Q: The target is an RHS repeat domain-containing protein from Leptospira santarosai, possibly a single domain of it: VNTNGILPGYCNKDIVENINYNEFGQTATVTLGNGIATYYSYDVKGRMIRLNSSGDVNGNTKVLQDAVYSFNPNNNITNISNTTT

The starting design is a 92-residue minibinder: DHVEVNLEGKSEAEQKRALRKFMRKNYAHLQKYVNKERARLKKEGSKKAKAKLKKMKKLEKKMQRFIAEATPQAAMQFNMAKAKMLVVLAAN

Backbone model:
């Protein structure tokens, strides 16, 4: 049950604001009330190809992490990159 | 900063070395922010500060376990743990 981003039994101090899911039920975005979000991207086979964590501080978006993954046809990872700004 | 590792054409041993290097470079940037926040929280000493320190320590241990494992899947999990740490560090 979603209670507007508040987890049961947890003190309410700007915790998870929203969780969005893609059409396959996989987590796509997790946002906090303080403007920080993590974005997950998947390919057509449901494999994670990107993980991006970004902060919005005083109206300025900063990329905290941007990880990109490549796979071969046998679902083995062939390349991993990570960019921080 | 940009770090990258390509795994094609590498033996298992070569992949493990490359993945450890990748994860260690990734962690080095984060380490100074973790150290600064840890020092601030220890000085504060509140119940909230102690809870945050415990969460940070758990994430640090998890990230070190992934570096030691040094598989491609561990590197994916390392990046996910880093994302959680970045959120924790930015939280007030």
């Amino acid at each position: 049950v979603n209670t507007n981003g508040i987890l049961p039994g947890y003190c309410n101090k700007d915790i998870v604001e929203n969780i969005n899911y893609n059409e396959f039920g996989q987590t796509a975005t997790v946002t906090l009330g303080n403007g920080i979000a993590t974005y997950y991207s998947y390919d057509v086979k449901g494999r994670m190809i990107r993980l991006n964590s970004s902060g919005d501080v005083n109206g300025n978006t900063k990329v905290l992490q941007d990880a990109v993954y490549s796979f071969n046809p046998n679902n083995n990872i062939t390349n991993i990159s990570n960019t921080t700004t | 900063d940009h770090v990258e590792v390509n795994l094609e054409g590498k033996s298992e041993a070569e992949q493990k070395r490359a993945l450890r290097k990748f994860m260690r470079k990734n962690y080095a940037h984060l380490q100074k922010y973790v150290n600064k926040e840890r020092a601030r929280l220890k000085k504060e000493g509140s119940k909230k500060a102690k809870a945050k320190l415990k969460k940070m320590k758990k994430l640090e241990k998890k990230m070190q376990r992934f570096i030691a494992e040094a598989t491609p899947q561990a590197a994916m999990q390392f990046n996910m743990a880093k994302a959680k740490m970045l959120v924790v560090l930015a939280a007030n």

Where do they meet?

A: The binder's first strand pairs with the target's backbone from Thr78 to Thr84. Its first helix lies against target Ile80 to Asn82, and its third helix covers a largely hydrophobic surface including target Leu32, Leu64 and Tyr69. Every structure here, and every gain, loss or neutral result, is computed rather than measured. Each candidate is compared with the template, the best design so far.

Q: What do Phe22→Gly and Lys48→Ile do to the binder?

A: Phe22, in the first helix, rests on target Ile80, Ser81 and Asn82; Lys48, in the second, makes no lasting contact. The pair is predicted to be tolerated, and the template stays. Neither new residue engages the target, and binder Val5 stops packing against target Ile80. The contacts don't explain why these losses cost so little.

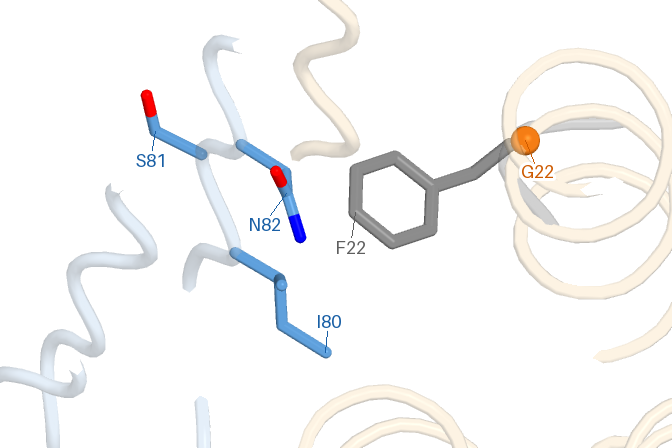
Phe22→Gly beside target Ile80, Ser81 and Asn82, with the old side chain gray, the new one orange and target residues blue. Each close-up shows one of several predicted models, with close polar atoms joined by dashes; only those that persist from model to model count as bonds in the text.

Q: What about Val3→Thr?

A: Val3, in the strand, pairs with the backbone of target Asn82 and packs against that residue. The modelled interaction gets stronger, so Thr3 enters the template. It keeps the pairing and adds a hydrogen bond to Asn82's backbone. Threonine is branched and strand-friendly like valine, and its hydroxyl probably suits this polar edge better.

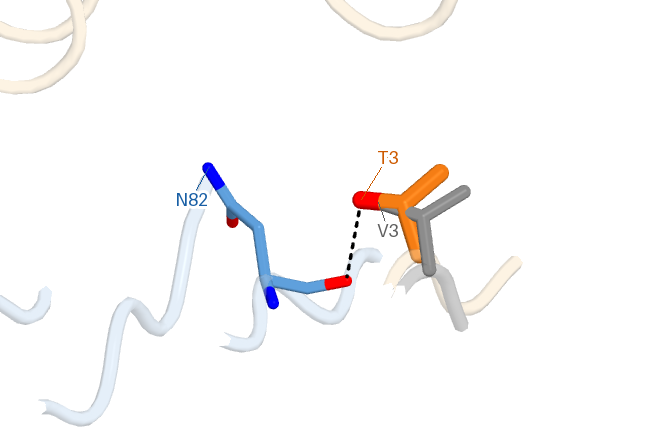
Val3→Thr beside target Asn82.

Q: And Asp1→Gln with Asn92→Lys?

A: At the binder's two ends, Asp1 pairs with target Thr84 and Asn92 grazes target Asp14. These substitutions are predicted to be tolerated and are not kept. Gln1 preserves the pairing, which needs only backbone atoms. Lys92 finds no stable partner, and binder Asn26 loses its hydrogen bond to target Asn82.

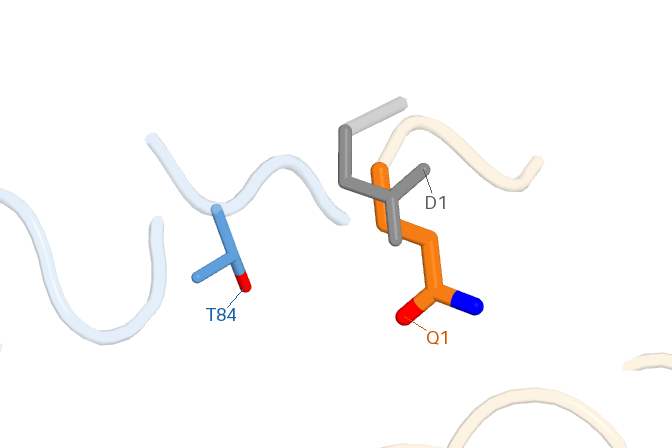
Asp1→Gln beside target Thr84.

Q: How does Glu8→Ala fare?

A: Glu8, in the loop after the strand, leans on target Thr78. The modelled interaction is about the same, and the template stands. Alanine hardly reaches Thr78, suggesting that this contact contributes little.

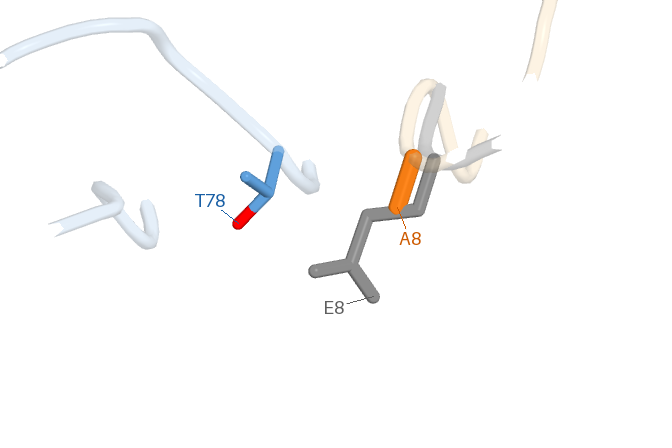
Glu8→Ala near target Thr78.

Q: What happens with Asp1→Ser and Thr3→Glu?

A: Asp1 pairs with target Thr84, while Thr3 bonds to target Asn82 through both backbone and hydroxyl. The combination is predicted to be tolerated, leaving the template unchanged. Backbone pairing survives, but the hydroxyl bond goes. New packing by binder Lys82 and Leu86 on target Thr84 may offset this and other losses.

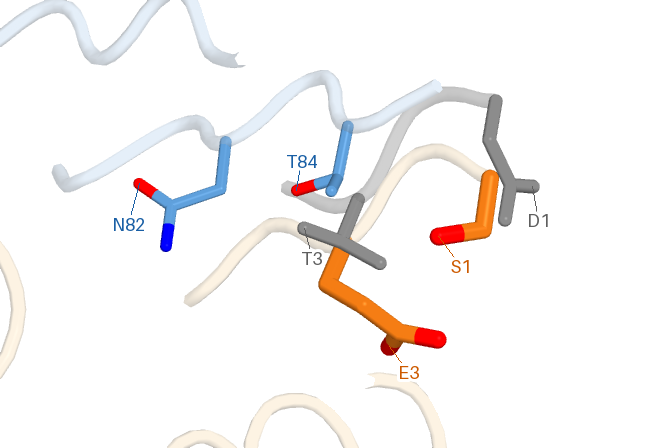
Thr3→Glu and Asp1→Ser with target Asn82 and Thr84.

Q: And Arg40→Lys?

A: Arg40, in the first helix, has no persistent target contact. The swap is predicted to be tolerated and is not adopted. Lysine also stays off the target and keeps the positive charge, which probably explains the result, although some packing elsewhere lapses.

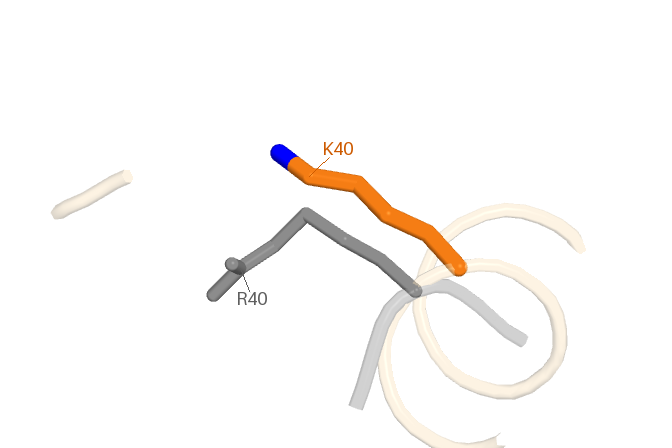
Arg40→Lys, with no target residue close enough to draw.

Q: What does Glu8→Tyr do?

A: Glu8 still lies against target Thr78. The modelled interaction holds level, so the template does too. Tyrosine only brushes Thr78, as alanine does, while binder Val87 gains contact with target Ile36. Side-chain size seems unimportant at this loop position.

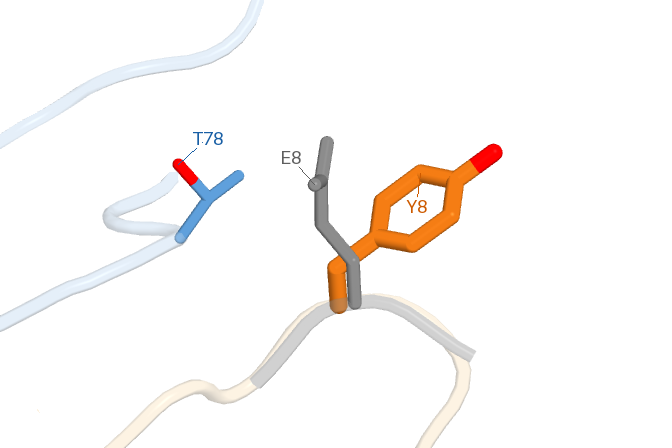
Glu8→Tyr near target Thr78.

Q: What about Met80→Gln, Lys82→Phe and Lys84→Asn?

A: All sit in the third helix, where Met80 touches target Met48, Lys82 touches target Gln65 and Lys84 has no regular partner. The set is predicted to be advantageous and joins the template.

Gln80 packs against target Ile6 and hydrogen-bonds to its backbone and to target Tyr40. Phe82 retains the Gln65 contact, and Asn84 meets target Leu7. Glutamine's amide offers bonds that methionine cannot, and engaging the target's N-terminal segment plausibly outweighs losses such as binder Thr3's hydroxyl bond. This candidate alone cannot divide the credit.

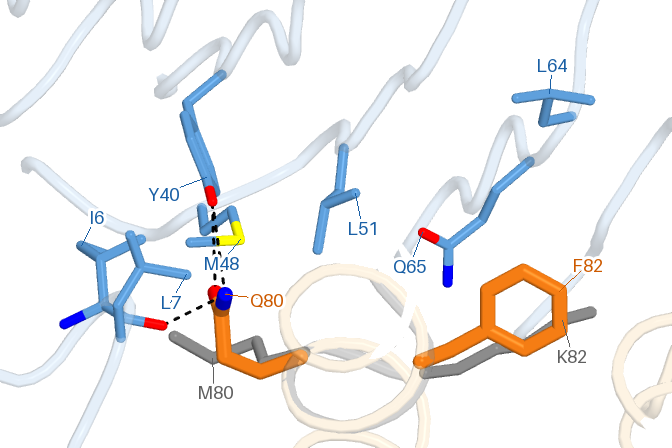
Met80→Gln and Lys82→Phe among target Ile6, Tyr40, Met48 and Gln65.

Q: How do Asp1→Asn, Leu7→Ile and Asn84→Leu fare?

A: Asp1 pairs with target Thr84, the binder's loop residue Leu7 lies on target Ile77 and Thr78, and Asn84 touches the target's own Leu7. The modelled interaction gets much weaker, and none is kept. Those contacts persist, with Asn1 adding a bond to Thr84 and Leu84 reaching target Tyr10. However, hydrogen bonds from binder Gln80 to target Tyr40 and binder Val5 to target Asn79 disappear, so the harm may be indirect.

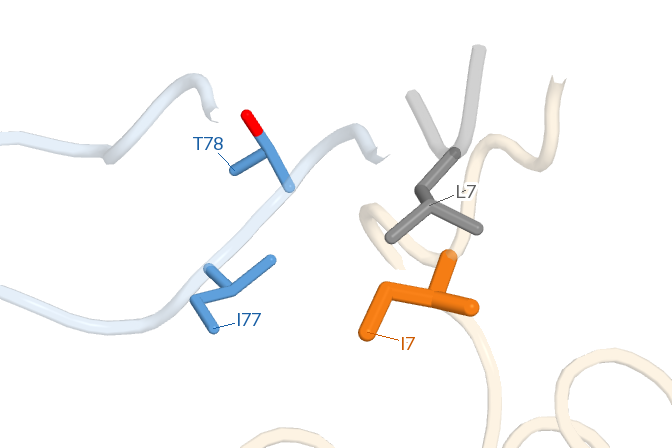
Leu7→Ile against target Ile77 and Thr78.

Q: And the reversions Thr3→Val and Gln80→Met?

A: Thr3 pairs with target Asn82, and Gln80 bonds to target Ile6 and Tyr40. Reverting both is predicted to be severely damaging, so the template stays. Val3 keeps the pairing, and Met80 nestles among target Ile6, Met48 and Leu51 without hydrogen bonds. Binder Asn84 and Val87 both leave target Leu7. Losing the amide is a plausible cause, though Val3 may share responsibility.

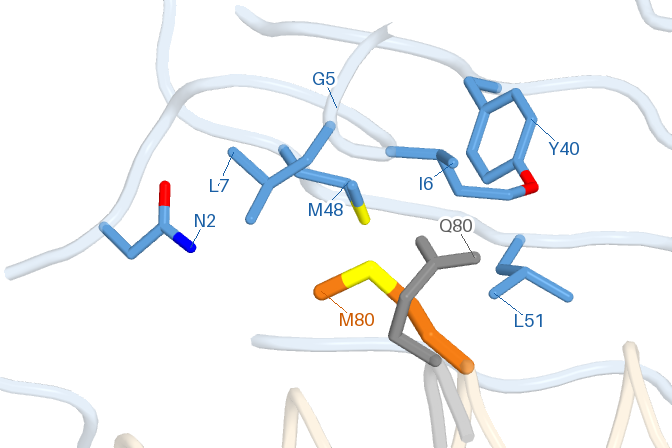
Gln80→Met among target Ile6, Tyr40, Met48 and Leu51.

Q: What comes of His2→Lys, Thr3→Ser and Val87→Ala?

A: In the strand, His2 hydrogen-bonds to target Thr83 and Thr3 pairs with target Asn82. Val87, in the third helix, contacts target Leu7, Tyr10 and Leu32. The modelled interaction gets weaker, and the candidate is dropped. Ser3 adds a bond to Asn82's backbone, but Lys2 merely skims the target and Ala87 reaches only Leu32. The lost histidine bond and reduced hydrophobic cover could both matter.

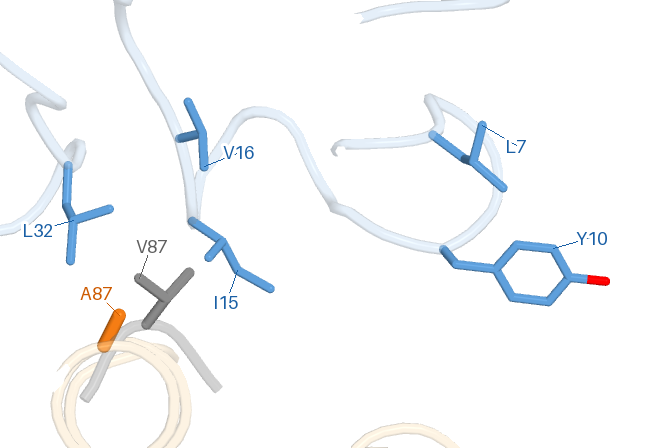
Val87→Ala near target Leu7, Tyr10 and Leu32.

Q: What about Asn84→Lys alone?

A: Asn84 rests against target Leu7. Restoring lysine is predicted to be damaging, so asparagine stays. Lys84 makes no lasting contact, binder Val87 leaves Leu7, and binder Gln80 loses its bonds to target Ile6 and Tyr40. This isolates a contribution from position 84, where a short polar residue may help its neighbours settle against the target.

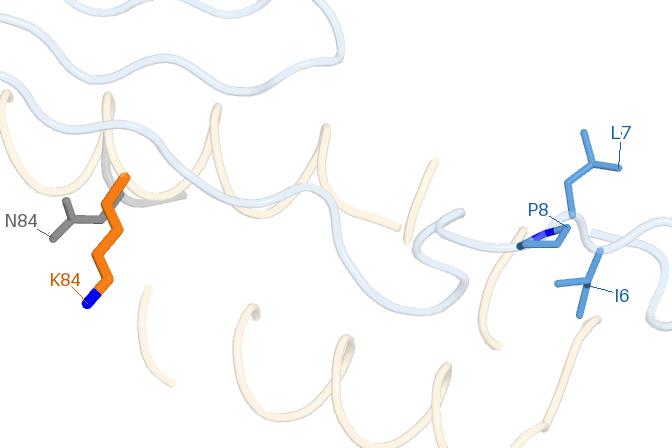
Asn84→Lys near target Ile6, Leu7 and Pro8.

Q: And Glu8→Ala with Leu30→Gln?

A: Glu8 touches target Thr78, while Leu30, in the first helix, has no stable target contact. The pair is predicted to be advantageous, and both enter the template. Ala8 only grazes Thr78, and Gln30 target Gln65, but binder Tyr33 gains packing on target Val57, and binder Phe82 on target Leu64. Since Ala8 alone is neutral on an earlier template, Gln30 is the likelier contributor, perhaps by adjusting how the helices sit.

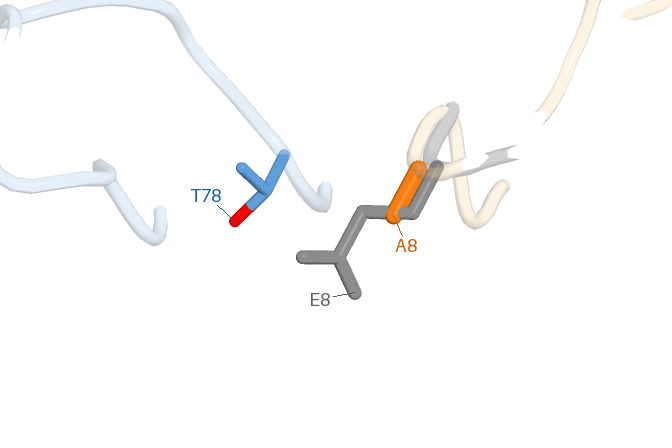
Glu8→Ala beside target Thr78.

Q: How do Phe22→Leu, Lys58→Arg and Leu86→Asn fare?

A: Phe22 covers target Ile80 to Asn82, Lys58 in the second helix has no regular partner, and Leu86 in the third meets target Leu64. The modelled interaction gets far weaker, and the template is retained. The binder shifts: Leu22 reaches only Ile80, Arg58 brushes target Asp14, and Asn86 stays on Leu64 while binder Tyr33 and Phe82 leave it. An amide may suit that hydrophobic cluster poorly, but no single cause is isolated.

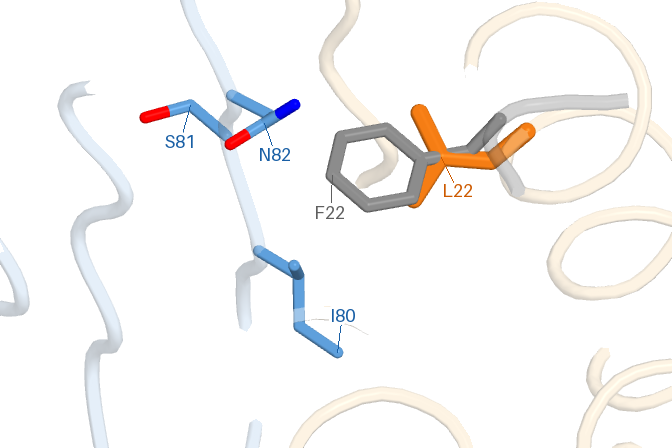
Phe22→Leu beside target Ile80, Ser81 and Asn82.

Q: What do Gln30→Ile and Lys62→Arg do?

A: Gln30 lightly touches target Gln65; Lys62, in the second helix, has no persistent contact. Together they are predicted to be strongly damaging, and neither is kept. Ile30 stays off the target and Arg62 lands on target Tyr10. Binder Tyr33 loses target Val57 and Leu64, and binder Phe82 also loses Leu64, again suggesting that this cluster matters.

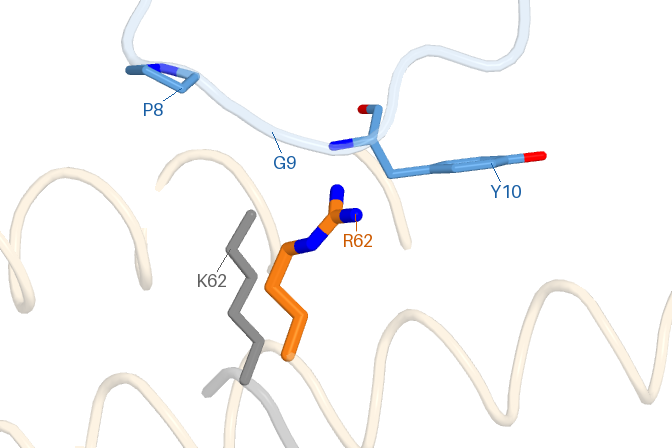
Lys62→Arg near target Pro8, Gly9 and Tyr10.

Q: What about Asp1→Ser with Tyr33→Phe?

A: Asp1 pairs with target Thr84, and Tyr33, in the first helix, lies on target Val57 and Leu64. Both together are predicted to be tolerated, with no change of template. The new residues preserve these contacts, so the ring at position 33 appears to matter more than its hydroxyl.

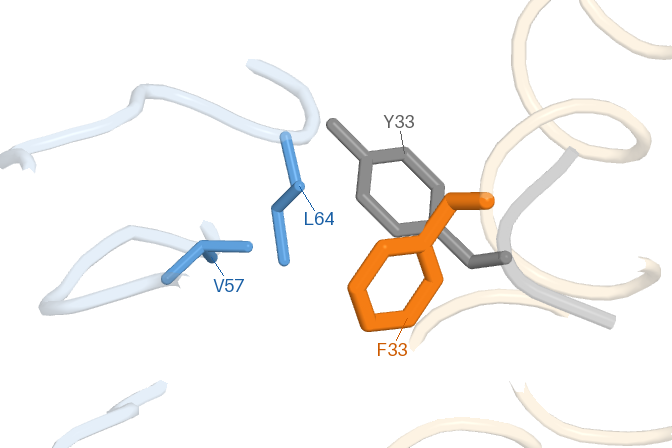
Tyr33→Phe against target Val57 and Leu64.

Q: And Asp1→Ile with Phe22→Glu?

A: Asp1 again pairs with target Thr84, and Phe22 covers target Ile80 to Asn82. The modelled interaction gets much weaker, and the template stands. Ile1 keeps the pairing, but Glu22 makes no stable contact, binder Asn26 trades target Asn82 for Thr84, and binder Val5 loses its bond to target Asn79. Glycine at 22 is tolerated in the starting design, so lost packing alone seems insufficient. A charge near hydrophobic Ile80 may be responsible, though Ile1 could contribute.

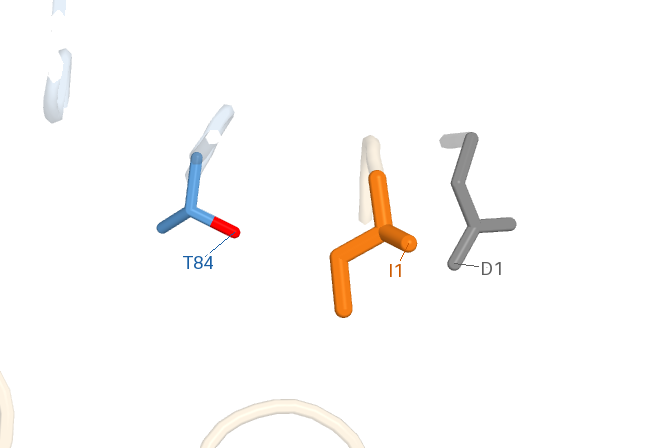
Asp1→Ile beside target Thr84, with the old binder laid onto the new pose.

Q: Which design is best overall?

A: It carries Val3→Thr, Glu8→Ala, Leu30→Gln, Met80→Gln, Lys82→Phe and Lys84→Asn: DHTEVNLAGKSEAEQKRALRKFMRKNYAHQQKYVNKERARLKKEGSKKAKAKLKKMKKLEKKMQRFIAEATPQAAMQFNQAFANMLVVLAAN

Its modelled interaction is far stronger than the starting design's, and its interface is confidently predicted.

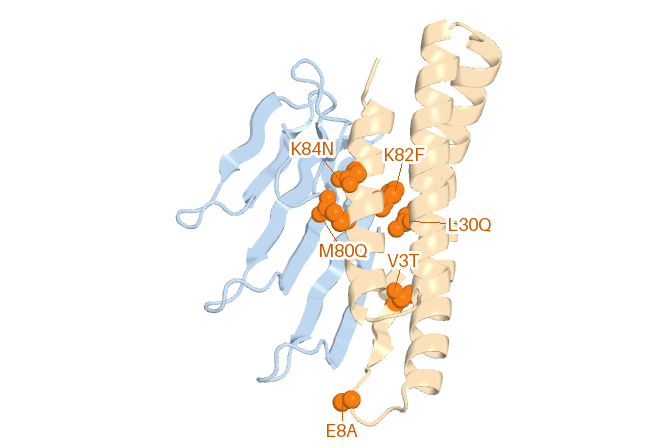
The final complex, with the target pale blue, the binder pale orange and side chains that differ from the start as orange spheres.

Q: What does this target want from a binder?

A: The predictions favor backbone pairing along target Thr78 to Thr84, with threonine over valine at binder position 3 and His2 bonding to target Thr83. They favor hydrophobic cover for target Val57 and Leu64, supplied by an aromatic ring at binder position 33 alongside Phe82 and Leu86, with Val87 on target Leu32. They also favor neutral amides in the binder: Gln80 bonding to target Tyr40, Asn84 nearby, and probably Gln30. Binder position 8 is permissive, and position 1 accepts serine or glutamine.

The clearest thing to avoid is lysine at binder position 84. Glu22, Leu22, Ile30, Met80, Leu84, Asn86 and Ala87 also warrant caution, though their predicted harm appears only in combination with other substitutions.